Mutations in a nanobody designed against an NlpC/P60 protein

The target was an NlpC/P60 domain-containing protein from Moraxellaceae: MWDAIKYDADKYCCEHFLIDAYKHYTGIDISNKLLTSGFFSASNLRQFVPVIEPSQHTIVLFRDKGKAHVGLWIDGRVLHLEPQGVVWQPLDYIKRDFDRVVFYELSE

The starting nanobody, numbered sequentially along its chain, was: DVQLVESGGGLVQPGGSLRLSCAASGDLGSNSIMGWYRQAPGKQRELVATIVYRGQTSYADSVKGRFTISRDNAKNTVYLQMNSLRPEDTAVYYCNAEVSLTLWSEVDYWGQGTLVTVSS

All structures and changes in binding described here were computed, and none was measured.

After Arg54Lys, Leu103Gln and Ser105Ile, the binder was predicted to bind far more loosely than the parent sequence (the best design so far, here the starting one). In CDR3, Leu103 had rested against target Phe39, Leu61 and Val70, while Arg54 in CDR2 had hydrogen-bonded to the backbone of target Ser107. Polar glutamine may have suited the hydrophobic patch poorly, but the variant could not be placed reliably on the target.

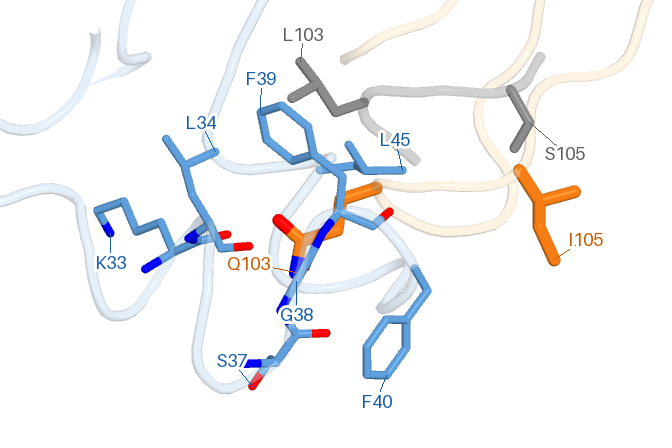
Leu103Gln and Ser105Ile are overlaid on the parent pose near target Leu34, Phe39 and Phe40, with old side chains gray, new ones orange and target residues blue. Each close-up shows one of several predicted models, with close polar atoms joined by dashes; some don't hold up in repeat predictions, and the text doesn't count them.

The Leu101Trp/Thr102Tyr variant, built from the same parent sequence, was modelled as the weaker binder. Binder Leu101 had only grazed the target, whereas Thr102 had contacted target Phe40 and made a backbone hydrogen bond to target Arg63. No dependable complex emerged, possibly because the aromatic rings crowded this part of CDR3.

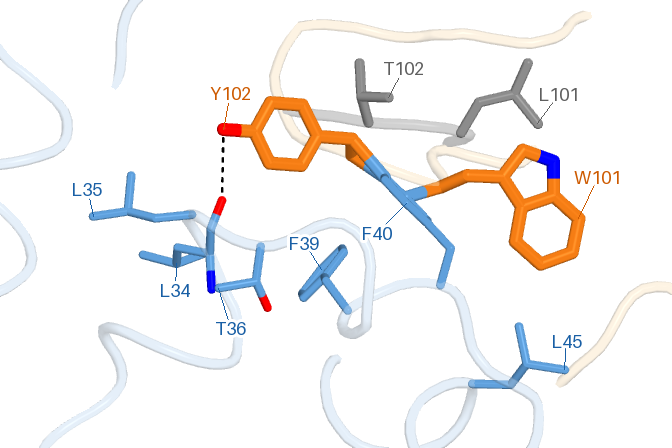
Thr102Tyr and Leu101Trp are shown with target Phe39, Phe40 and Leu45.

Predicted binding after Ser30Asp, Asn31Thr, Gln56Glu and Ser105Gly was worse than that of the parent sequence. Binder Ser30 and Gln56 had hydrogen-bonded to the target backbone at Arg46 and Ile52, respectively. Carboxylates cannot donate hydrogen bonds and glycine loosens a loop, but the new contacts were too uncertain to support either explanation.

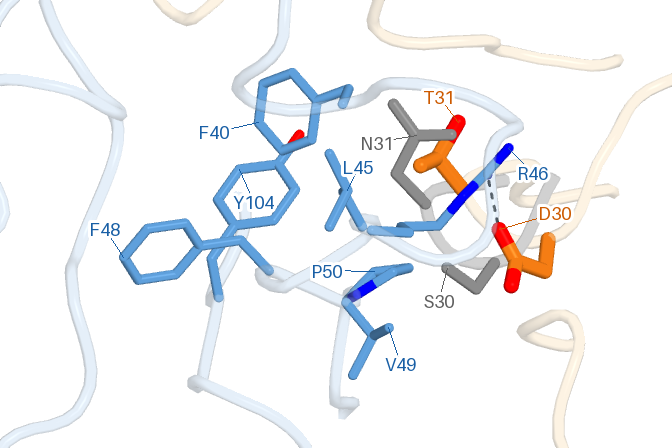
Asn31Thr and Ser30Asp are shown with target Leu45, Arg46 and Pro50.

For the Val52Leu/Thr102Trp/Ser105Tyr/Glu106Gln variant, the computed result was a loss of binding. Binder Val52 had fitted against target Pro50, Val51 and Ile52, and binder Glu106 had formed a salt bridge with target Arg63. The mutations removed that charge and added bulk, which may have hindered the fit, although the variant's position remained unresolved.

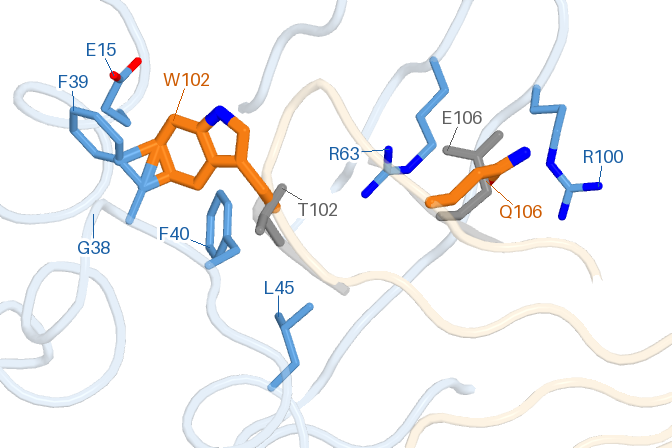
Thr102Trp and Glu106Gln are shown with target Phe39, Phe40 and Arg63.

After Leu28Glu, Ile33Leu and Ser105Tyr, the binder was expected to bind more loosely. Of the replaced residues, only Ile33 in CDR1 had made substantial contact, against target Pro50. Leucine is similarly hydrophobic but branches differently, so shape may have mattered; there was no trustworthy pose to confirm this.

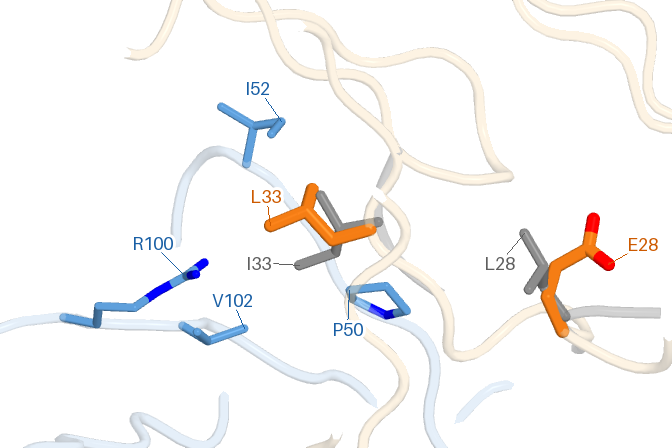
Ile33Leu and Leu28Glu are shown with target Pro50, Ile52 and Val102.

The Leu28Trp/Ile33Trp/Ser100Tyr variant was predicted to be a weaker binder than the parent sequence. The binder's small Ser100 had hydrogen-bonded to target Arg63 and Tyr104. Large rings there and beside target Pro50 may have held the surfaces apart, consistent with the lack of a well-defined complex.

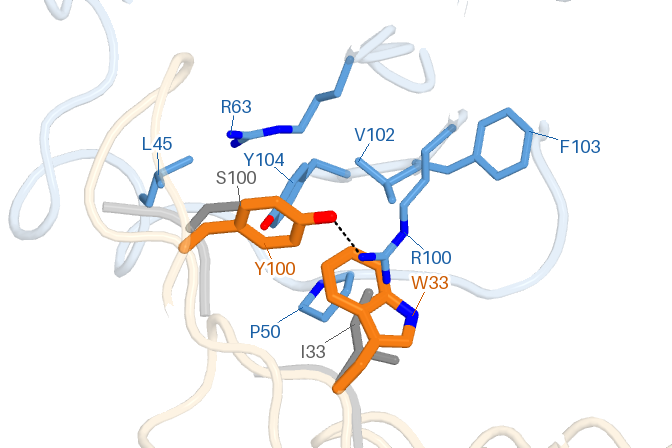
Ser100Tyr and Ile33Trp are shown with target Pro50, Arg63 and Tyr104.

Modelled binding after Gly29Ser, Ile33Val and Leu101Phe was worse than that of the parent sequence. Binder Gly29 and Leu101 had been peripheral, while valine shortened the side chain that met target Pro50. Reduced packing was one possible cause, but no reliable structure was obtained.

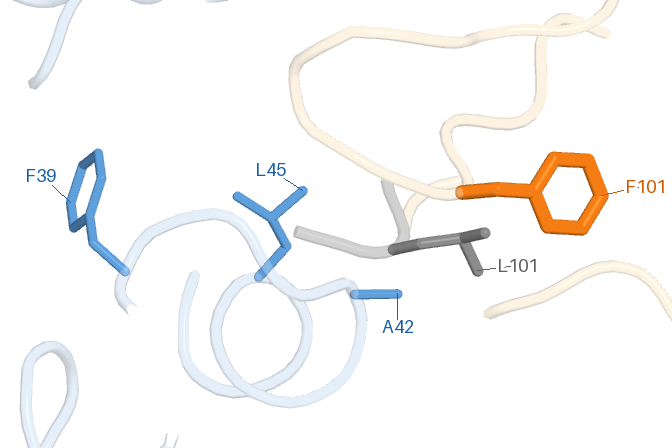
Leu101Phe is shown with target Phe39, Ala42 and Leu45.

For the Ile33Phe/Thr57Arg variant, the prediction was a loss of binding, so the starting sequence remained the parent. Binder Thr57 had only brushed target Ile52. A poor fit of phenylalanine against target Pro50 was plausible, though the pose was uncertain and the added charge could also have contributed.

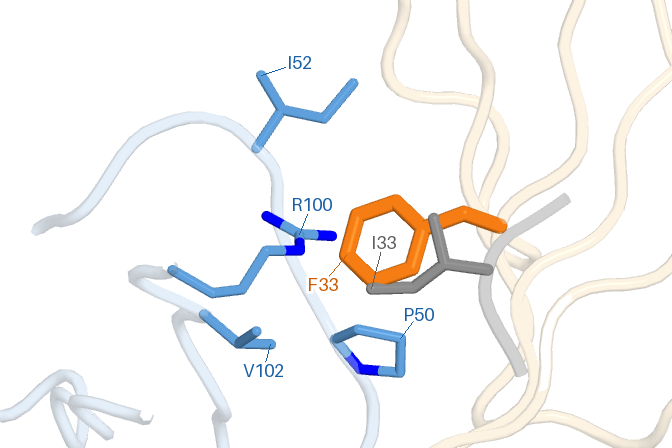
Ile33Phe is shown with target Pro50, Ile52 and Val102.

After Ser58Lys, Ser100Asp and Glu106Tyr, the binder was predicted to bind more tightly, and all three mutations were carried forward. Binder Asp100 replaced serine's hydrogen bond to target Arg63 with a salt bridge and still bonded to target Tyr104. Binder Tyr106 lay against that arginine without glutamate's salt bridge, and Lys58 preserved contact with target Ile52. Binder Asp108 also gained a salt bridge to target Arg100. Better placement of negative charge beside these arginines may have explained the gain.

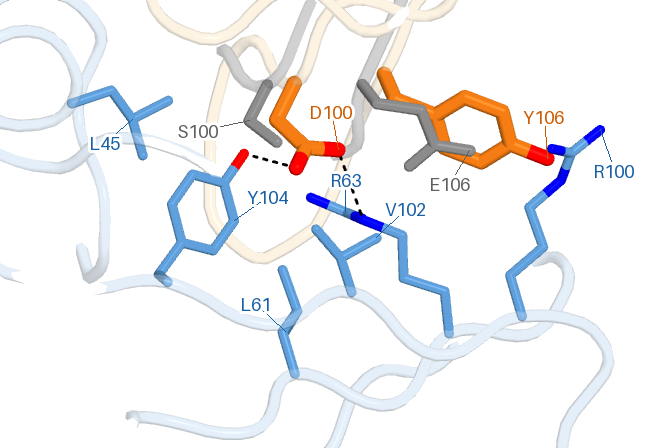
Ser100Asp and Glu106Tyr are shown with target Arg63, Arg100 and Tyr104.

The Leu101Phe/Thr102Tyr variant, built from this new parent sequence, was computed to be much the weaker binder and had no settled pose. Binder Leu101 had made only glancing contacts, and the backbone of Thr102 had bonded to target Arg63. As with the earlier aromatic pair, bulk may have displaced the loop.

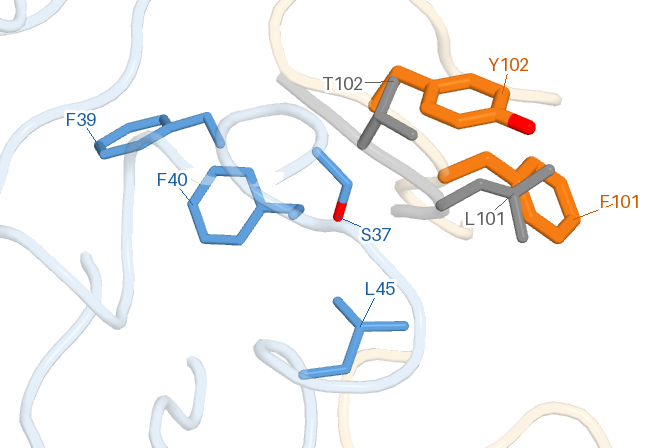
Thr102Tyr and Leu101Phe are shown with target Phe39, Phe40 and Leu45.

Predicted binding after Ser32Arg, Val52Leu, Thr57Asn and Tyr106Arg was far worse than that of the parent sequence. Binder Tyr106 had leaned on target Arg63, where another arginine could be repelled, and leucine may have overfilled the space beside target Pro50 and Ile52. Without a credible complex, both ideas remained tentative.

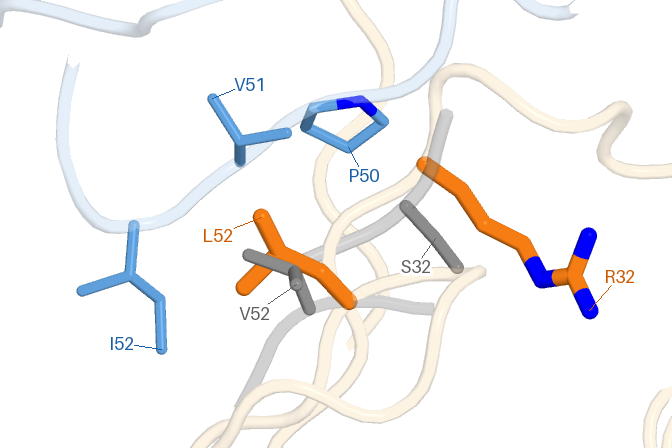
Val52Leu and Ser32Arg are shown with target Pro50, Val51 and Ile52.

For the Ser30Asn/Leu101Gln/Leu103Lys variant, the result was a large predicted loss of binding. Binder Ser30 and Leu101 had been marginal, but Leu103 had contacted target Phe39 and made backbone hydrogen bonds to it and to target Arg63. Placing charged lysine on a hydrophobic surface may have been costly, although the new arrangement could not be established.

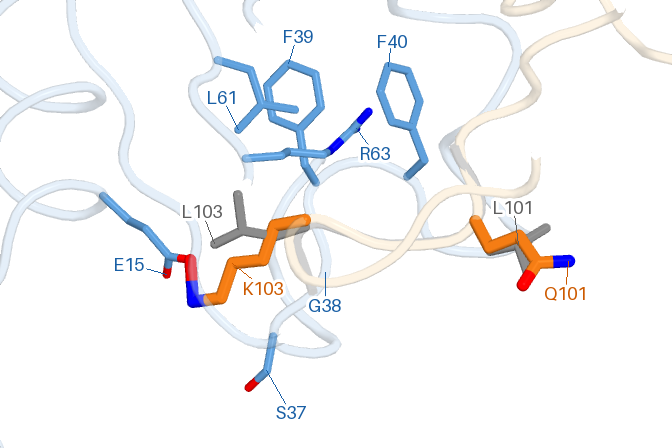
Leu103Lys and Leu101Gln are shown with target Phe39, Leu61 and Arg63.

After Glu98Tyr and Thr102Ser, the binder was expected to bind more tightly, and this variant became the parent sequence. Binder Glu98 had formed a salt bridge with target Arg100; tyrosine instead lay against target Arg100 and Val102 and hydrogen-bonded to target Arg63. Its ring and hydroxyl seemed suited to this mixed surface, though the mutation was not tested alone. Binder Ser102 kept the backbone bond to target Arg63, while binder Asn31 and Asp100 gained contacts with target Phe40.

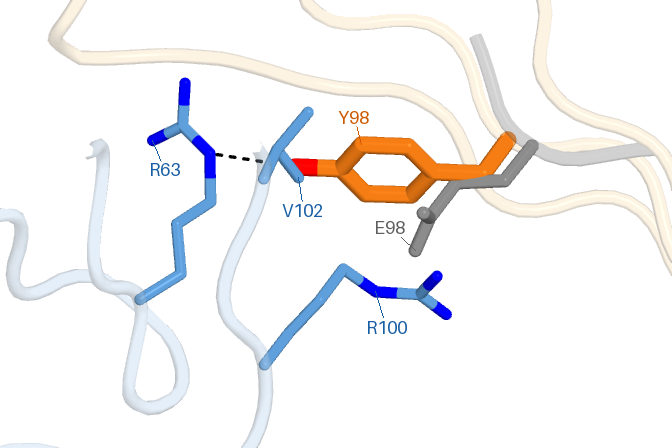
Glu98Tyr is shown with target Arg63, Arg100 and Val102.

The Ile33Met/Tyr98Lys variant was modelled as a far weaker binder than its parent. Binder Met33 still met target Pro50, but Lys98 lost tyrosine's contacts with target Arg63 and Val102 and put a potentially repulsive charge against target Arg100. Contacts with target Phe40 and Leu34 were also lost. New bonds, including a salt bridge from binder Asp100 to target Arg100, apparently did not compensate.

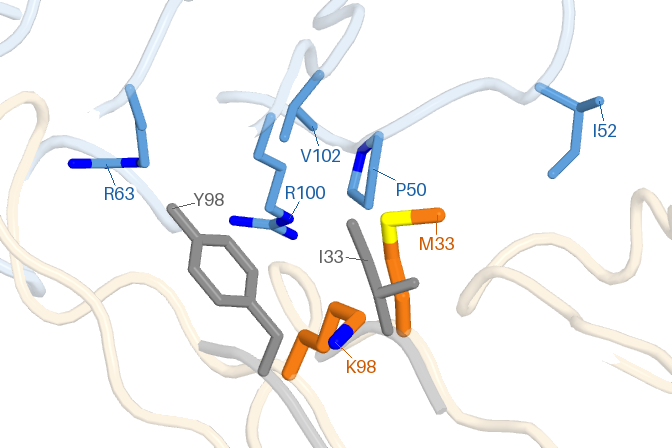
Ile33Met and Tyr98Lys are shown with target Pro50, Arg63 and Arg100.

Computed binding after Arg54Lys, Lys58Gln and Ser105Ile was on par with that of the parent sequence, which was retained. Binder positions 54 and 58 still touched target Val49 and Ile52, respectively, while position 105 lost a backbone bond to target Arg63. Tolerance of Arg54Lys and Ser105Ile here pointed to Leu103Gln as the liability in the first variant, although the backgrounds differed.

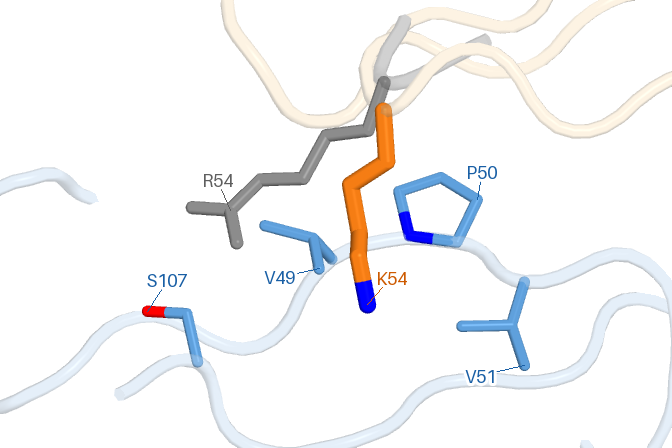
Arg54Lys is shown with target Val49, Pro50 and Ser107.

For the Ser32Arg/Gln56Asp/Trp104Asp/Ser105Gln variant, the prediction was a gain in binding, and all four mutations were kept. Their own contacts did not explain it. Binder Arg32 made no stable contact, Asp104 and Gln105 only skimmed the target, and Asp56 still touched target Ile52 but lost glutamine's hydrogen bond. The benefit may have been indirect, since binder Asp100 now reached target Leu61 and binder Leu103 formed a backbone-to-backbone bond with target Ala68.

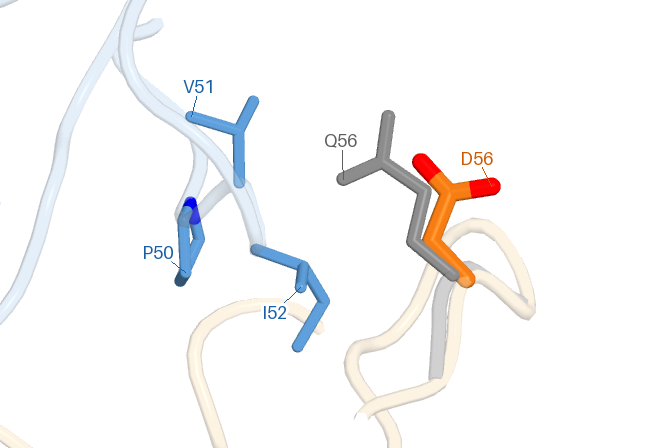
Gln56Asp is shown with target Pro50, Val51 and Ile52.

After Asp56Asn and Leu103Ile, the binder was predicted to bind far more loosely. Binder Asn56 stayed against target Ile52. Binder Ile103 exchanged target Leu34 for Phe39 and Val70 and lost the backbone bond to target Ala68, while binder Asp100 left target Leu61. Isoleucine's branch near the backbone may have distorted CDR3, though the lost charge at position 56 could also have mattered.

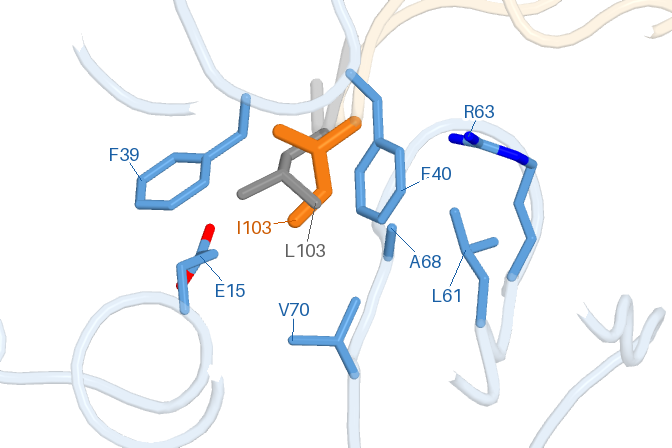
Leu103Ile is shown with target Glu15, Phe39, Ala68 and Val70.

The Lys58Asp/Tyr98Glu/Ser102Asn variant was computed to be much the weaker binder, and its pose shifted. Binder Asp58 and Asn102 kept their predecessors' contacts, whereas Glu98 traded tyrosine's packing and hydrogen bond for a salt bridge to target Arg100. Other salt bridges appeared, but binder Asp100 lost target Phe40 and Leu61, and binder Leu103 lost target Glu15. Close packing thus seemed more valuable here than additional charge pairs.

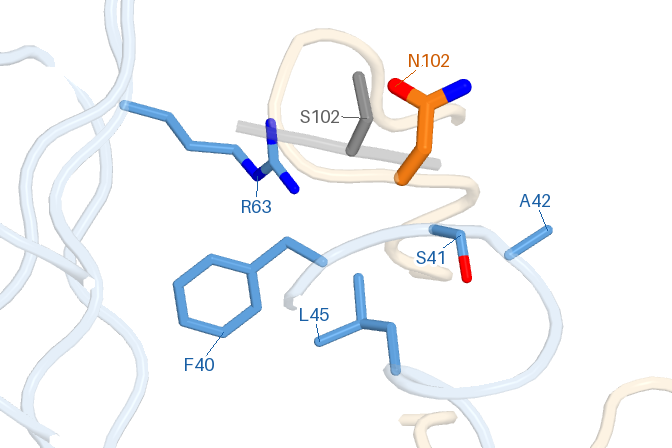
Ser102Asn is shown with target Phe40, Leu45 and Arg63.

Predicted binding after Ser30Lys, Asp100Ile and Asp104Trp was far worse than that of the parent sequence, and no convincing pose was found. Binder Ser30 and Asp104 had been peripheral, but Asp100 had paired with target Arg63 and hydrogen-bonded to target Tyr104. An isoleucine side chain can do neither, which made it the likeliest cause.

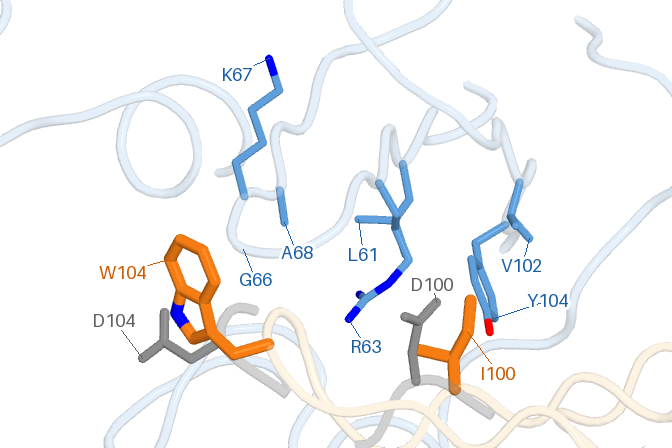
Asp100Ile and Asp104Trp are shown with target Leu61, Arg63 and Tyr104.

The best design overall carried Ser32Arg, Gln56Asp, Ser58Lys, Glu98Tyr, Ser100Asp, Thr102Ser, Trp104Asp, Ser105Gln and Glu106Tyr. It was predicted to bind far better than the starting nanobody, through a confidently modelled interface.

Its sequence was: DVQLVESGGGLVQPGGSLRLSCAASGDLGSNRIMGWYRQAPGKQRELVATIVYRGDTKYADSVKGRFTISRDNAKNTVYLQMNSLRPEDTAVYYCNAYVDLSLDQYVDYWGQGTLVTVSS

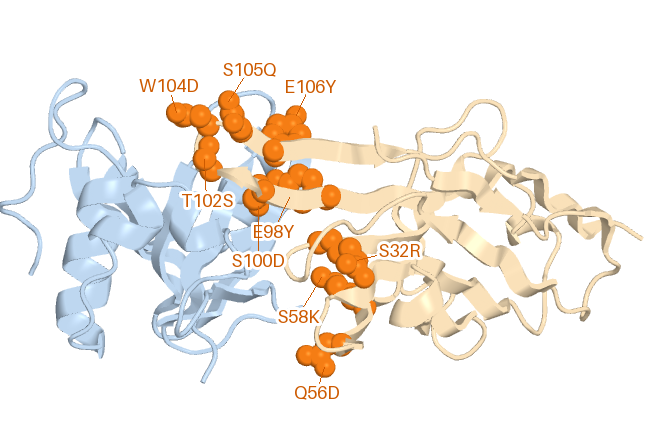
The final complex is shown with the target pale blue, the binder pale orange and side chains that differ from the start as orange spheres.

Taken together, the predictions favored a CDR3 organized around target Arg63. Binder Asp100 supplied a salt bridge to it, Tyr98 a hydrogen bond, Tyr106 packing, and Ser102 and Leu103 backbone bonds, while binder Asp108 paired with target Arg100. Leucine was preferred at position 103, where it contacted target Glu15 and Leu34. A second patch, around target Pro50 and Ile52, suited the binder's compact hydrophobic Ile33 and Val52, with more latitude at binder positions 54 and 58. Because mutations were always combined, these preferences were inferred rather than isolated. On the binder, the predictions disfavored replacing Ile33, Val52 or Leu103, placing aromatic rings at positions 100 to 102, making position 100 hydrophobic, and putting positive charge at positions 98 or 106 beside the target's arginines.